# Head-tail adaptor protein minibinder: interface notes

## Starting design and how it sits

The target is a head-tail adaptor protein, a type of protein that helps join the head of a tailed bacteriophage to its tail. The binder is a 65-residue minibinder made of helices.

Target sequence: MARLKEKHLPHRVDIVRLLGEGGEGELWSDPDTERPAYVEQKSRLVVDRRSTSSTSGQEITSTMFVVLLPTDDVQPRSRVTVFKGTPRERTAEVIDSAWFDYNARTPNHVELYLA

Starting design: SPEIDKMKRALRLTYIALEDEGDAEEFRLTARDLAEPLRLVEKADPEFAAWIRSLIARIERKYLN

This is the structural model for those sequences.
Amino acid sequence: MARLKEKHLPHRVDIVRLLGEGGEGELWSDPDTERPAYVEQKSRLVVDRRSTSSTSGQEITSTMFVVLLPTDDVQPRSRVTVFKGTPRERTAEVIDSAWFDYNARTPNHVELYLA
Amino acid sequence: SPEIDKMKRALRLTYIALEDEGDAEEFRLTARDLAEPLRLVEKADPEFAAWIRSLIARIERKYLN
């Protein structure tokens, strides 16, 4: 059974994860650096899943798409830095995160849609 | 097209992983299950489809010969 591995993913991203929200504010992870990723710069309409967004539940434009290993747990509002150390370096907020389930043959992975 | 982009990602990730770690049965089932996506992608992006077919040919040589 074929599995997605780090060597299959050509890019590296840094992730600051939203760990929780409560009456005492938000809890954030330390930066998780150099996570294996596949990054595409493409625009899509996606449903905004961020709990505190003024557009929550509405379709908004995502400008970047990221594939991660299935062991990465990244929820909306987390921050992702792509193309670090290059002129195209950018930090963007996750608007939606989902498991990719196109069919039974495709290796498990995480898909992120960034603002 | 968002649907074509999904199909391309599925094709790319599935066959890249399969070449690295797979077998003949998994390849046969994958080729069957992804045949329709490949046909649709070929109409929209023939260069990408040619690349995928080249990868499929390598996988065939690895596991079926």

Helix 1 of the binder does most of the touching. Near its start, Asp5 forms salt bridges with the target's Lys42 and Arg44, and Arg9 forms one with the target's Glu111. Further along, Ala10 and Leu13 lie against Phe100, Tyr102 and His109 of the target, while Thr14 meets the loop at Arg105 and Thr106. At the far end, Asp20 and Glu21 face the lysines near the target's N-terminus. Helix 2 adds Glu26 beside Met1 and Ala2, Leu29 and Asp33 beside Arg105, and Pro37 beside Tyr102.

Nothing here has been tested at the bench: the structures are predicted, and each effect is called from how a structure prediction model scores the interface. Every step below changes the best design so far, called the reference.

## Helix 1, from the Tyr102 side to the lysine corner

Step 1 introduces p.Met7Phe/p.Asp20Thr. In the reference, Met7 rests on the target's Tyr102. Asp20 forms salt bridges with Lys5 and Lys7 and a hydrogen bond with His8. With both mutations in place, the binder is predicted to underperform the reference, which stays unchanged. Neither new side chain is placed with confidence. Threonine has no charge to offer two lysines, which may be part of the reason, but the mutations arrive together and their effects can't be separated.

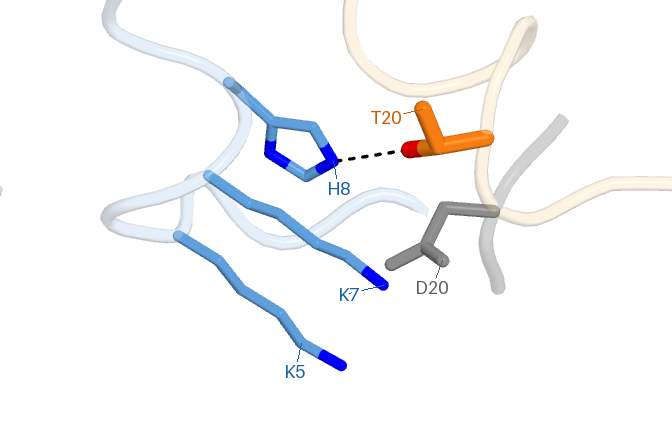
Close-up of p.Asp20Thr with target residues Lys5, Lys7 and His8; the old side chain is gray, the new one orange and the target's residues blue. The close-ups each come from a single predicted structure, whose polar contacts are dashed; the text follows the consensus of the predictions, so the two can differ.

Step 2 introduces p.Leu13Ala/p.Thr14Ser. Leu13 lies against the target's His109, while Thr14 touches Arg105 and hydrogen-bonds to Thr106. Against the target, the pair makes for a better binder by prediction, and it becomes the new reference. Ala13 now only grazes Thr106, Pro107 and His109, and Ser14 keeps the hydrogen bond to Thr106. Both side chains are smaller and contact is mostly lost, so the contacts don't explain the gain, nor do they show which mutation matters.

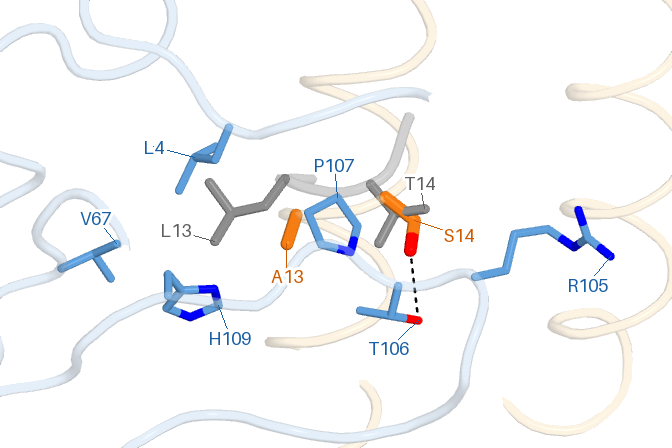
Close-up of p.Leu13Ala and p.Thr14Ser with target residues Leu4, Val67, Arg105, Thr106, Pro107 and His109.

Step 3 introduces p.Arg12Tyr/p.Ser14Thr, the second of which restores the starting residue. Arg12 leans on the target's Tyr38, and Ser14 hydrogen-bonds to Thr106. The predicted effect is binding that is roughly no different, so the reference stays. Tyr12 holds no steady contact with the target. Thr14 keeps the hydrogen bond and also touches Thr106 and Pro107. Serine and threonine carry the same hydroxyl group, which fits a small effect at position 14, though an offsetting effect from Tyr12 can't be ruled out.

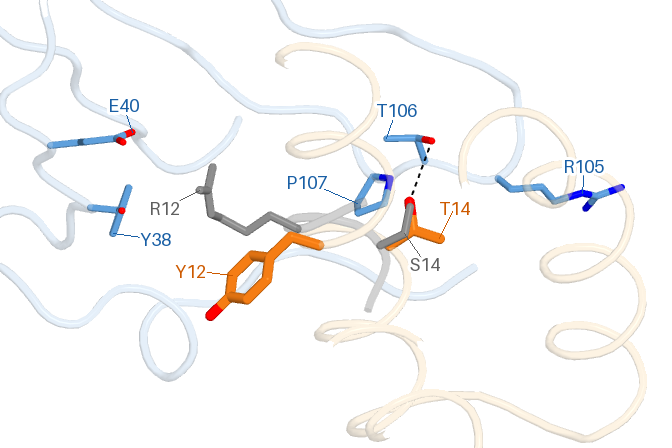
Close-up of p.Ser14Thr and p.Arg12Tyr with target residues Tyr38, Glu40, Arg105, Thr106 and Pro107.

## Helix 2, from Tyr102 to the target's first residues

Step 4 introduces p.Leu34Ile. Leu34 sits on helix 2 and touches the target's Tyr102. In this binder, the mutation is predicted to leave binding about as it was, and the reference is kept. Ile34 loses the tyrosine and just brushes Thr106, while Arg12 lets go of Tyr38. One greasy side chain replaces another of the same size, which probably explains why so little changes.

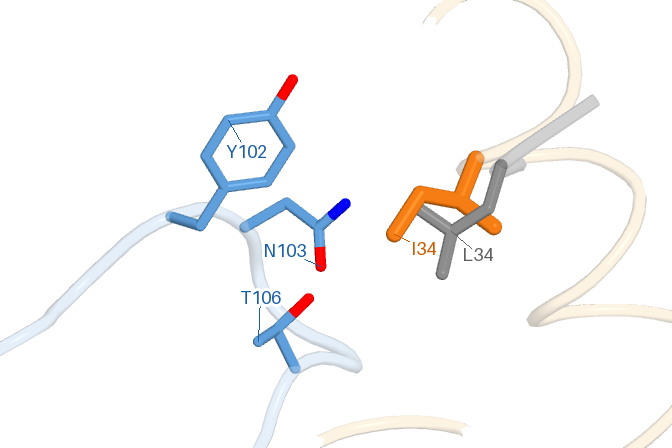
Close-up of p.Leu34Ile with target residues Tyr102, Asn103 and Thr106.

Step 5 introduces p.Glu26Lys. Glu26, near the start of helix 2, lies against Met1 and Ala2 of the target and hydrogen-bonds to the backbone of Ala2. With p.Glu26Lys in place, the binder appears to fall far behind the reference in the predictions, and the mutation is dropped. The position of Lys26 is not predicted with confidence. The target's first residues include Arg3, Lys5 and Lys7, so a likely reason is that a positive side chain is poorly suited to this already positive neighborhood.

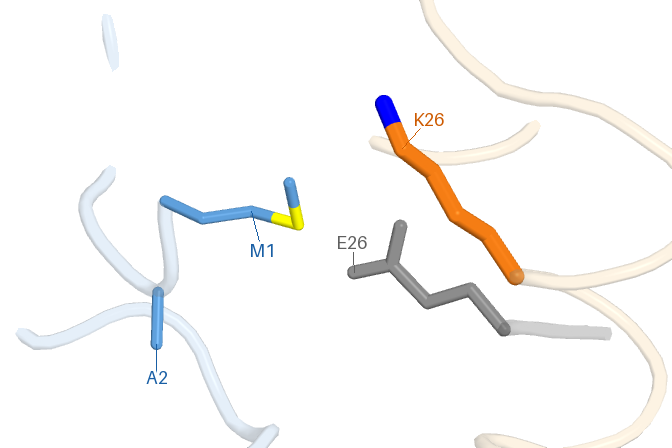
Close-up of p.Glu26Lys with target residues Met1 and Ala2.

## The N-terminal segment and the Arg44–Glu111 patch

Step 6 introduces p.Ala17Tyr. Ala17 faces the target's Ala2 and Arg3 from the middle of helix 1. Against the target, p.Ala17Tyr makes for a much worse binder by prediction, so the reference stands. Tyr17 does find partners, touching Ala2, His8 and Pro107. Around it, however, Asp20 loses its salt bridge with Lys7 and its hydrogen bond with His8, and Glu26 loses Met1. The large ring probably crowds a space that suits a small side chain.

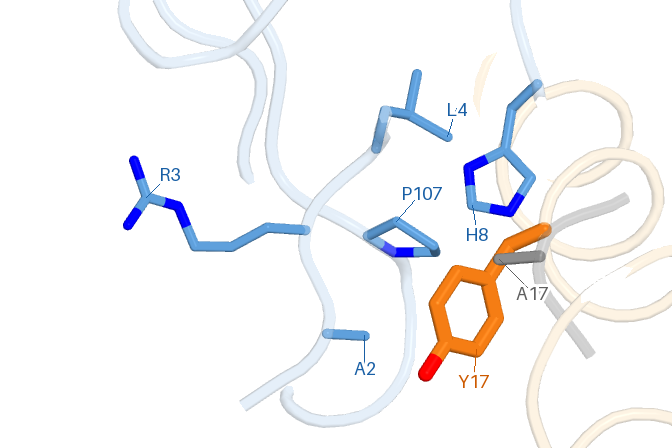
Close-up of p.Ala17Tyr with target residues Ala2, Arg3, Leu4, His8 and Pro107.

Step 7 introduces p.Arg9Ile. Arg9 forms a salt bridge with the target's Glu111 and lies along Phe65 and Phe100, with the like-charged Arg44 close by. The mutation is predicted to make binding far weaker, and it is not carried forward. Ile9 has no confident placement. Isoleucine can offer greasy contact but no charge, so the unanswered Glu111 is the likely cost.

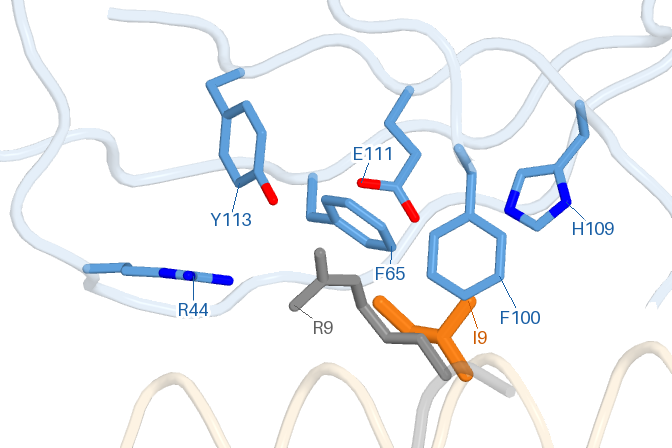
Close-up of p.Arg9Ile with target residues Arg44, Phe65, Phe100, His109, Glu111 and Tyr113.

Step 8 introduces p.Ala17His, at the position facing the target's Ala2 and Arg3. In this binder, the mutation sharply reduces predicted binding, and the reference again stays. The model doesn't settle on a position for His17. Histidine is smaller than tyrosine but still much bulkier than alanine, so lack of room remains the simplest reading for both.

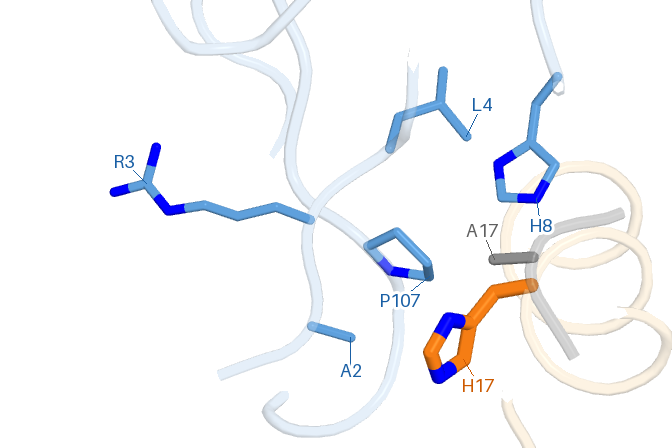
Close-up of p.Ala17His with target residues Ala2, Arg3, Leu4, His8 and Pro107.

Step 9 introduces p.Glu26Arg, replacing the glutamate that touches Met1 and Ala2 and hydrogen-bonds to the backbone of Ala2. With arginine in place, the binder appears to underperform the reference by a wide margin in the predictions, and the glutamate is retained. Arg26 has no reliable position. As with lysine, the probable problem is positive charge beside a positive stretch of the target.

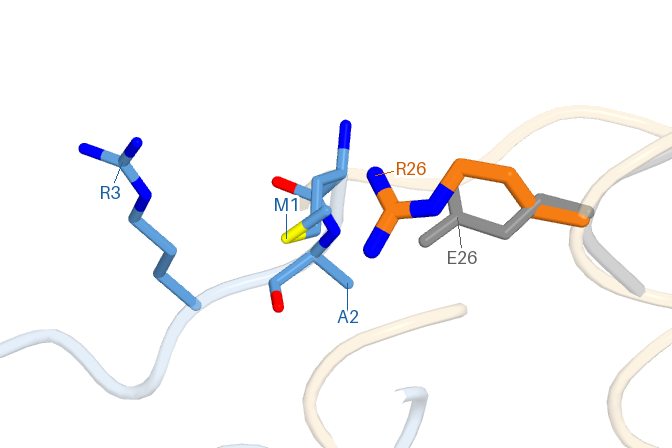
Close-up of p.Glu26Arg, with the variant laid onto the earlier design's pose, and target residues Met1, Ala2 and Arg3.

## Around Tyr102 and Asn103, and back to the lysine corner

Step 10 introduces p.Ala10Ser. Ala10 lies flat against the target's Phe100 and Tyr102. Against the target, p.Ala10Ser makes for a practically unchanged binder by prediction, so the reference is kept. Ser10 holds both aromatic contacts and adds a hydrogen bond to Thr106. Serine is nearly as small as alanine, which fits the preserved packing; the extra hydrogen bond seems to bring no clear benefit.

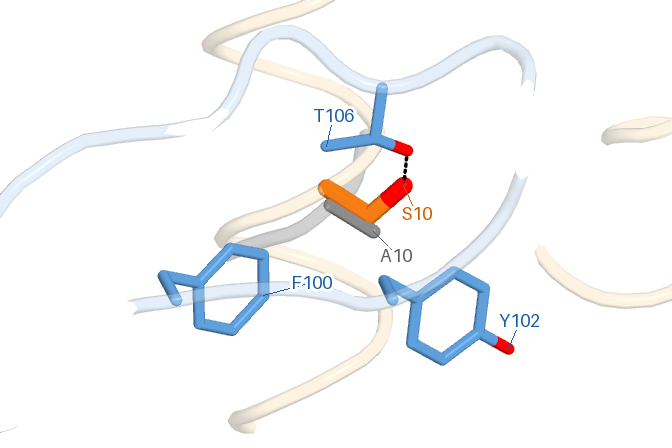
Close-up of p.Ala10Ser with target residues Phe100, Tyr102 and Thr106.

Step 11 introduces p.Asp20Tyr. In the reference, Asp20 forms a salt bridge with the target's Lys7, hydrogen-bonds to His8 and touches both. The mutation is predicted to make binding much weaker, and the aspartate stays. Tyr20 is not placed with confidence. Tyrosine is bulky and lacks the negative charge that answers the lysine, and either difference could contribute.

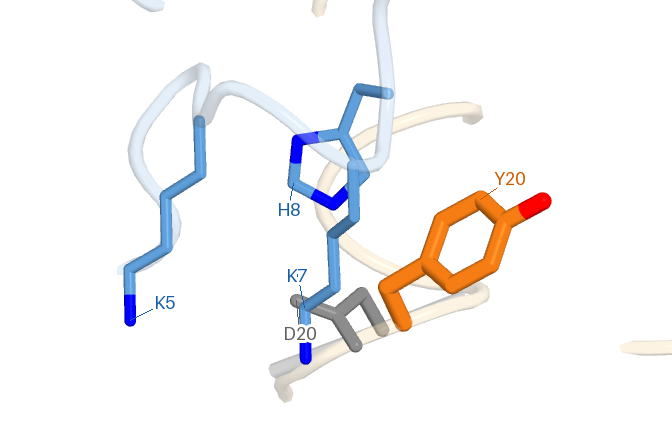
Close-up of p.Asp20Tyr, with the variant laid onto the earlier design's pose, and target residues Lys5, Lys7 and His8.

Step 12 introduces p.Leu34Asn. Leu34 touches the target's Tyr102, close to the polar loop that runs from Asp101 to Pro107. In this binder, the mutation greatly boosts predicted binding, and the new design becomes the reference. Asn34 hydrogen-bonds to the target's Asn103. Elsewhere, Met7 gains Tyr102 and Asp33 gains contact with Arg105, while Ser14 loses its hydrogen bond to Thr106. A polar side chain beside a polar loop residue is a plausible source of the gain, and it fits the flat result for isoleucine, which can't form such a bond.

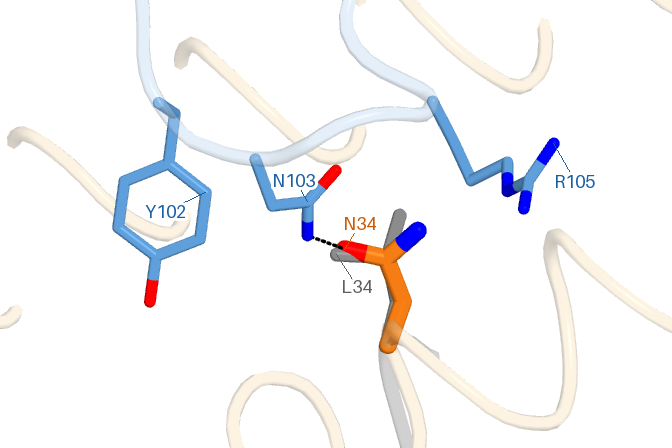
Close-up of p.Leu34Asn with target residues Tyr102, Asn103 and Arg105.

## The middle of helix 1

Step 13 introduces p.Ala13Trp. Ala13 touches only the target's Pro107. With tryptophan in place, the binder is predicted to outbind the reference, and the mutation is carried forward. Trp13 reaches Leu4, Leu9, Tyr38, Val67, Pro107 and His109. A few neighboring contacts are lost, including the one between Arg12 and Tyr38. A large aromatic side chain among mostly greasy and aromatic residues probably more than repays those losses.

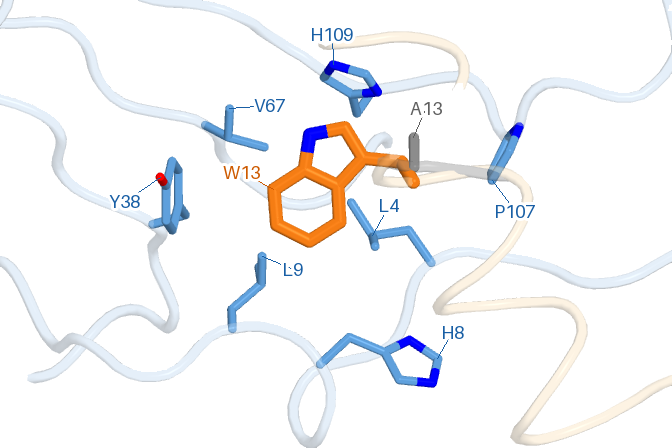
Close-up of p.Ala13Trp with target residues Leu4, His8, Leu9, Tyr38, Val67, Pro107 and His109.

Step 14 introduces p.Ser14Pro/p.Leu18Ala. Ser14 hydrogen-bonds to the target's Thr106, and Leu18 makes only slight contact with Ala2. Against the target, the pair makes for a far worse binder by prediction, and the reference is unchanged. Pro14 touches Pro107 but loses the hydrogen bond; Ala18 still skims Ala2, and Asp20 loses its salt bridge with Lys7. Proline tends to disturb a helix when placed within one, so it is the likelier culprit, but neither mutation is tried alone.

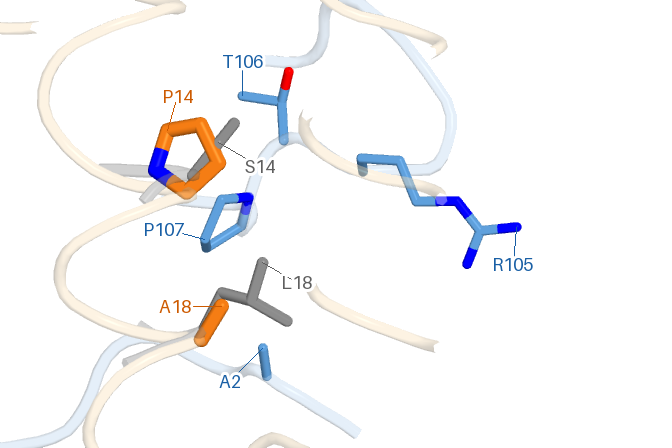
Close-up of p.Ser14Pro and p.Leu18Ala with target residues Ala2, Arg105, Thr106 and Pro107.

Step 15 introduces p.Trp13Leu. Trp13 touches six target residues: Leu4, Leu9, Tyr38, Val67, Pro107 and His109. The mutation is predicted to make binding far weaker, so tryptophan stays. Leu13 keeps only Pro107 and His109, and both Arg9 and Ala10 lose Phe100. Leucine is greasy too, so the likely shortfall is size: it covers much less of this surface.

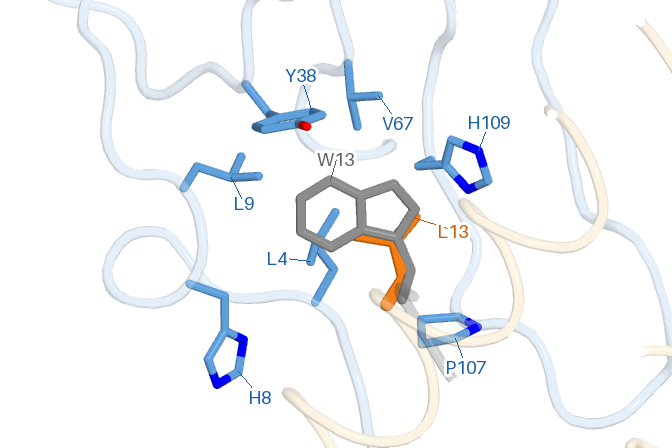
Close-up of p.Trp13Leu with target residues Leu4, His8, Leu9, Tyr38, Val67, Pro107 and His109.

## Charged contacts along helix 1 and helix 2

Step 16 introduces p.Arg9Thr/p.Ile16Glu. Arg9 forms the salt bridge with the target's Glu111 and touches Phe65 and Phe100, while Ile16 lies against His8. In this binder, the pair strongly reduces predicted binding, and the reference stays. Thr9 keeps only Phe100, and residue 16 now meets His8 through a hydrogen bond from its own backbone. Losing the positive charge opposite Glu111 is a likely contributor, as with isoleucine at position 9, but the share due to Glu16 is unknown.

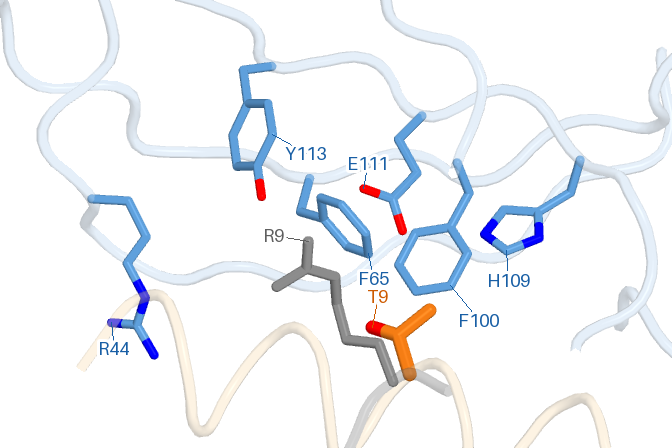
Close-up of p.Arg9Thr with target residues Arg44, Phe65, Phe100, His109, Glu111 and Tyr113.

Step 17 introduces p.Glu26Ala. Glu26 touches Met1 and Ala2 and hydrogen-bonds to the backbone of Ala2. With alanine in place, the binder appears to match the reference closely in the predictions, and the glutamate is kept. Ala26 has no lasting contact with the target. The glutamate's contacts therefore look dispensable, which suggests that lysine and arginine suffer here from what they bring rather than from what they remove.

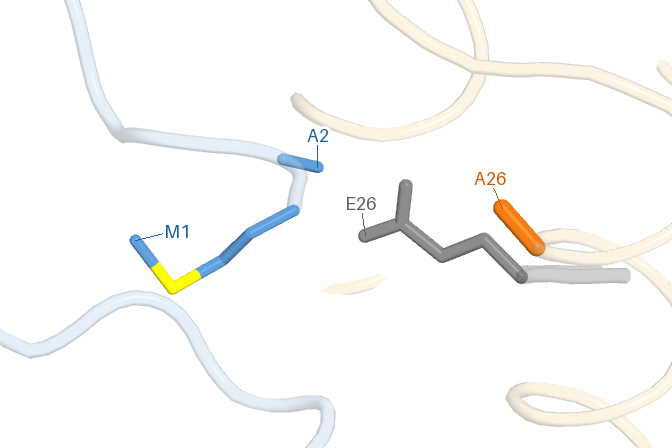
Close-up of p.Glu26Ala with target residues Met1 and Ala2.

Step 18 introduces p.Asp5Thr. Asp5 forms salt bridges with the target's Lys42 and Arg44. Against the target, the mutation makes for a worse binder by prediction, so the aspartate stays. Thr5 has only marginal contact with Arg44, although Arg9 gains a hydrogen bond to Tyr113. The likely reason is the loss of a negative charge facing two positive ones.

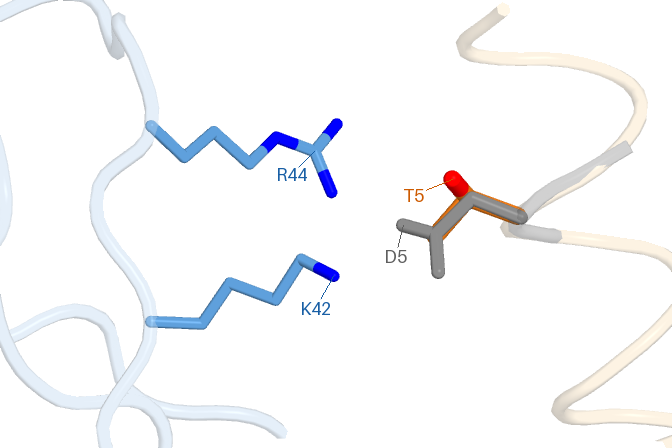
Close-up of p.Asp5Thr with target residues Lys42 and Arg44.

Step 19 introduces p.Asp5Leu, at the same pair of salt bridges. The mutation is predicted to make binding weaker, and the reference stands. Leu5 makes glancing contact with Lys42 and Arg44. Leucine is larger than threonine but equally uncharged, so missing charge accounts for both results.

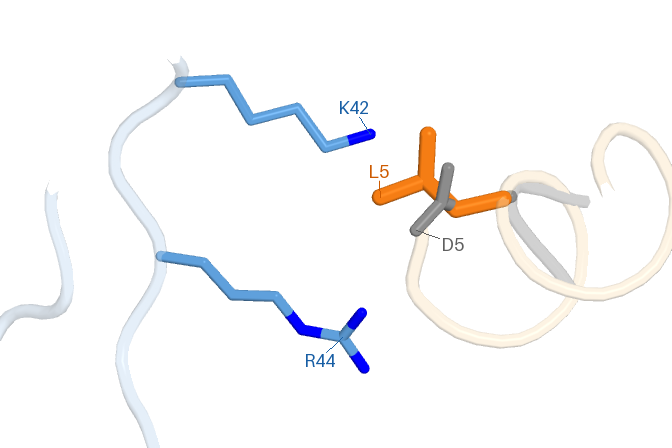
Close-up of p.Asp5Leu with target residues Lys42 and Arg44.

## The final design

The best design is the one from step 13. It differs from the start by p.Leu13Trp/p.Thr14Ser/p.Leu34Asn and is predicted to bind far better than the starting design.

Final design: SPEIDKMKRALRWSYIALEDEGDAEEFRLTARDNAEPLRLVEKADPEFAAWIRSLIARIERKYLN

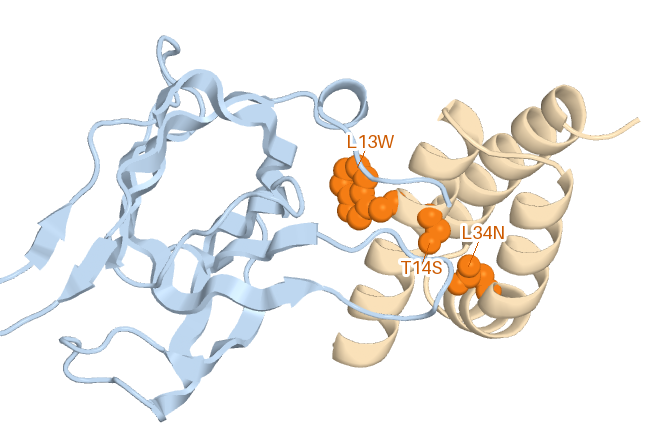
The whole final complex, with the target in pale blue, the binder in pale orange and the side chains that differ from the start as orange spheres.

## What this target wants from a binder

The predictions favor a large aromatic side chain at the center of helix 1. Trp13 covers the surface formed by Leu4, Leu9, Tyr38, Val67, Pro107 and His109 of the target, and leucine does not replace it. Around that center, charges should be matched. Position 5 wants a negative side chain for Lys42 and Arg44, and position 20 wants one for Lys7 and His8. Position 9 wants a positive side chain for Glu111; both uncharged replacements fare badly, though one is tested alongside a second mutation.

On helix 2, position 34 favors asparagine, which can hydrogen-bond to Asn103, over leucine or isoleucine. Position 26 tolerates glutamate or alanine, but lysine and arginine are best avoided beside the target's positive N-terminal segment. Position 17 should stay small, since both tyrosine and histidine are predicted to cost a great deal. Position 10 accepts alanine or serine against Phe100 and Tyr102.

Some points remain open. Serine and threonine may be nearly interchangeable at position 14, but they are compared only alongside other mutations. Proline there looks risky, with the same reservation. More contact is also no guarantee of a better prediction: Tyr17 touches more of the target than alanine and still ranks far lower. What the predictions favor is a side chain whose size and charge suit its particular spot.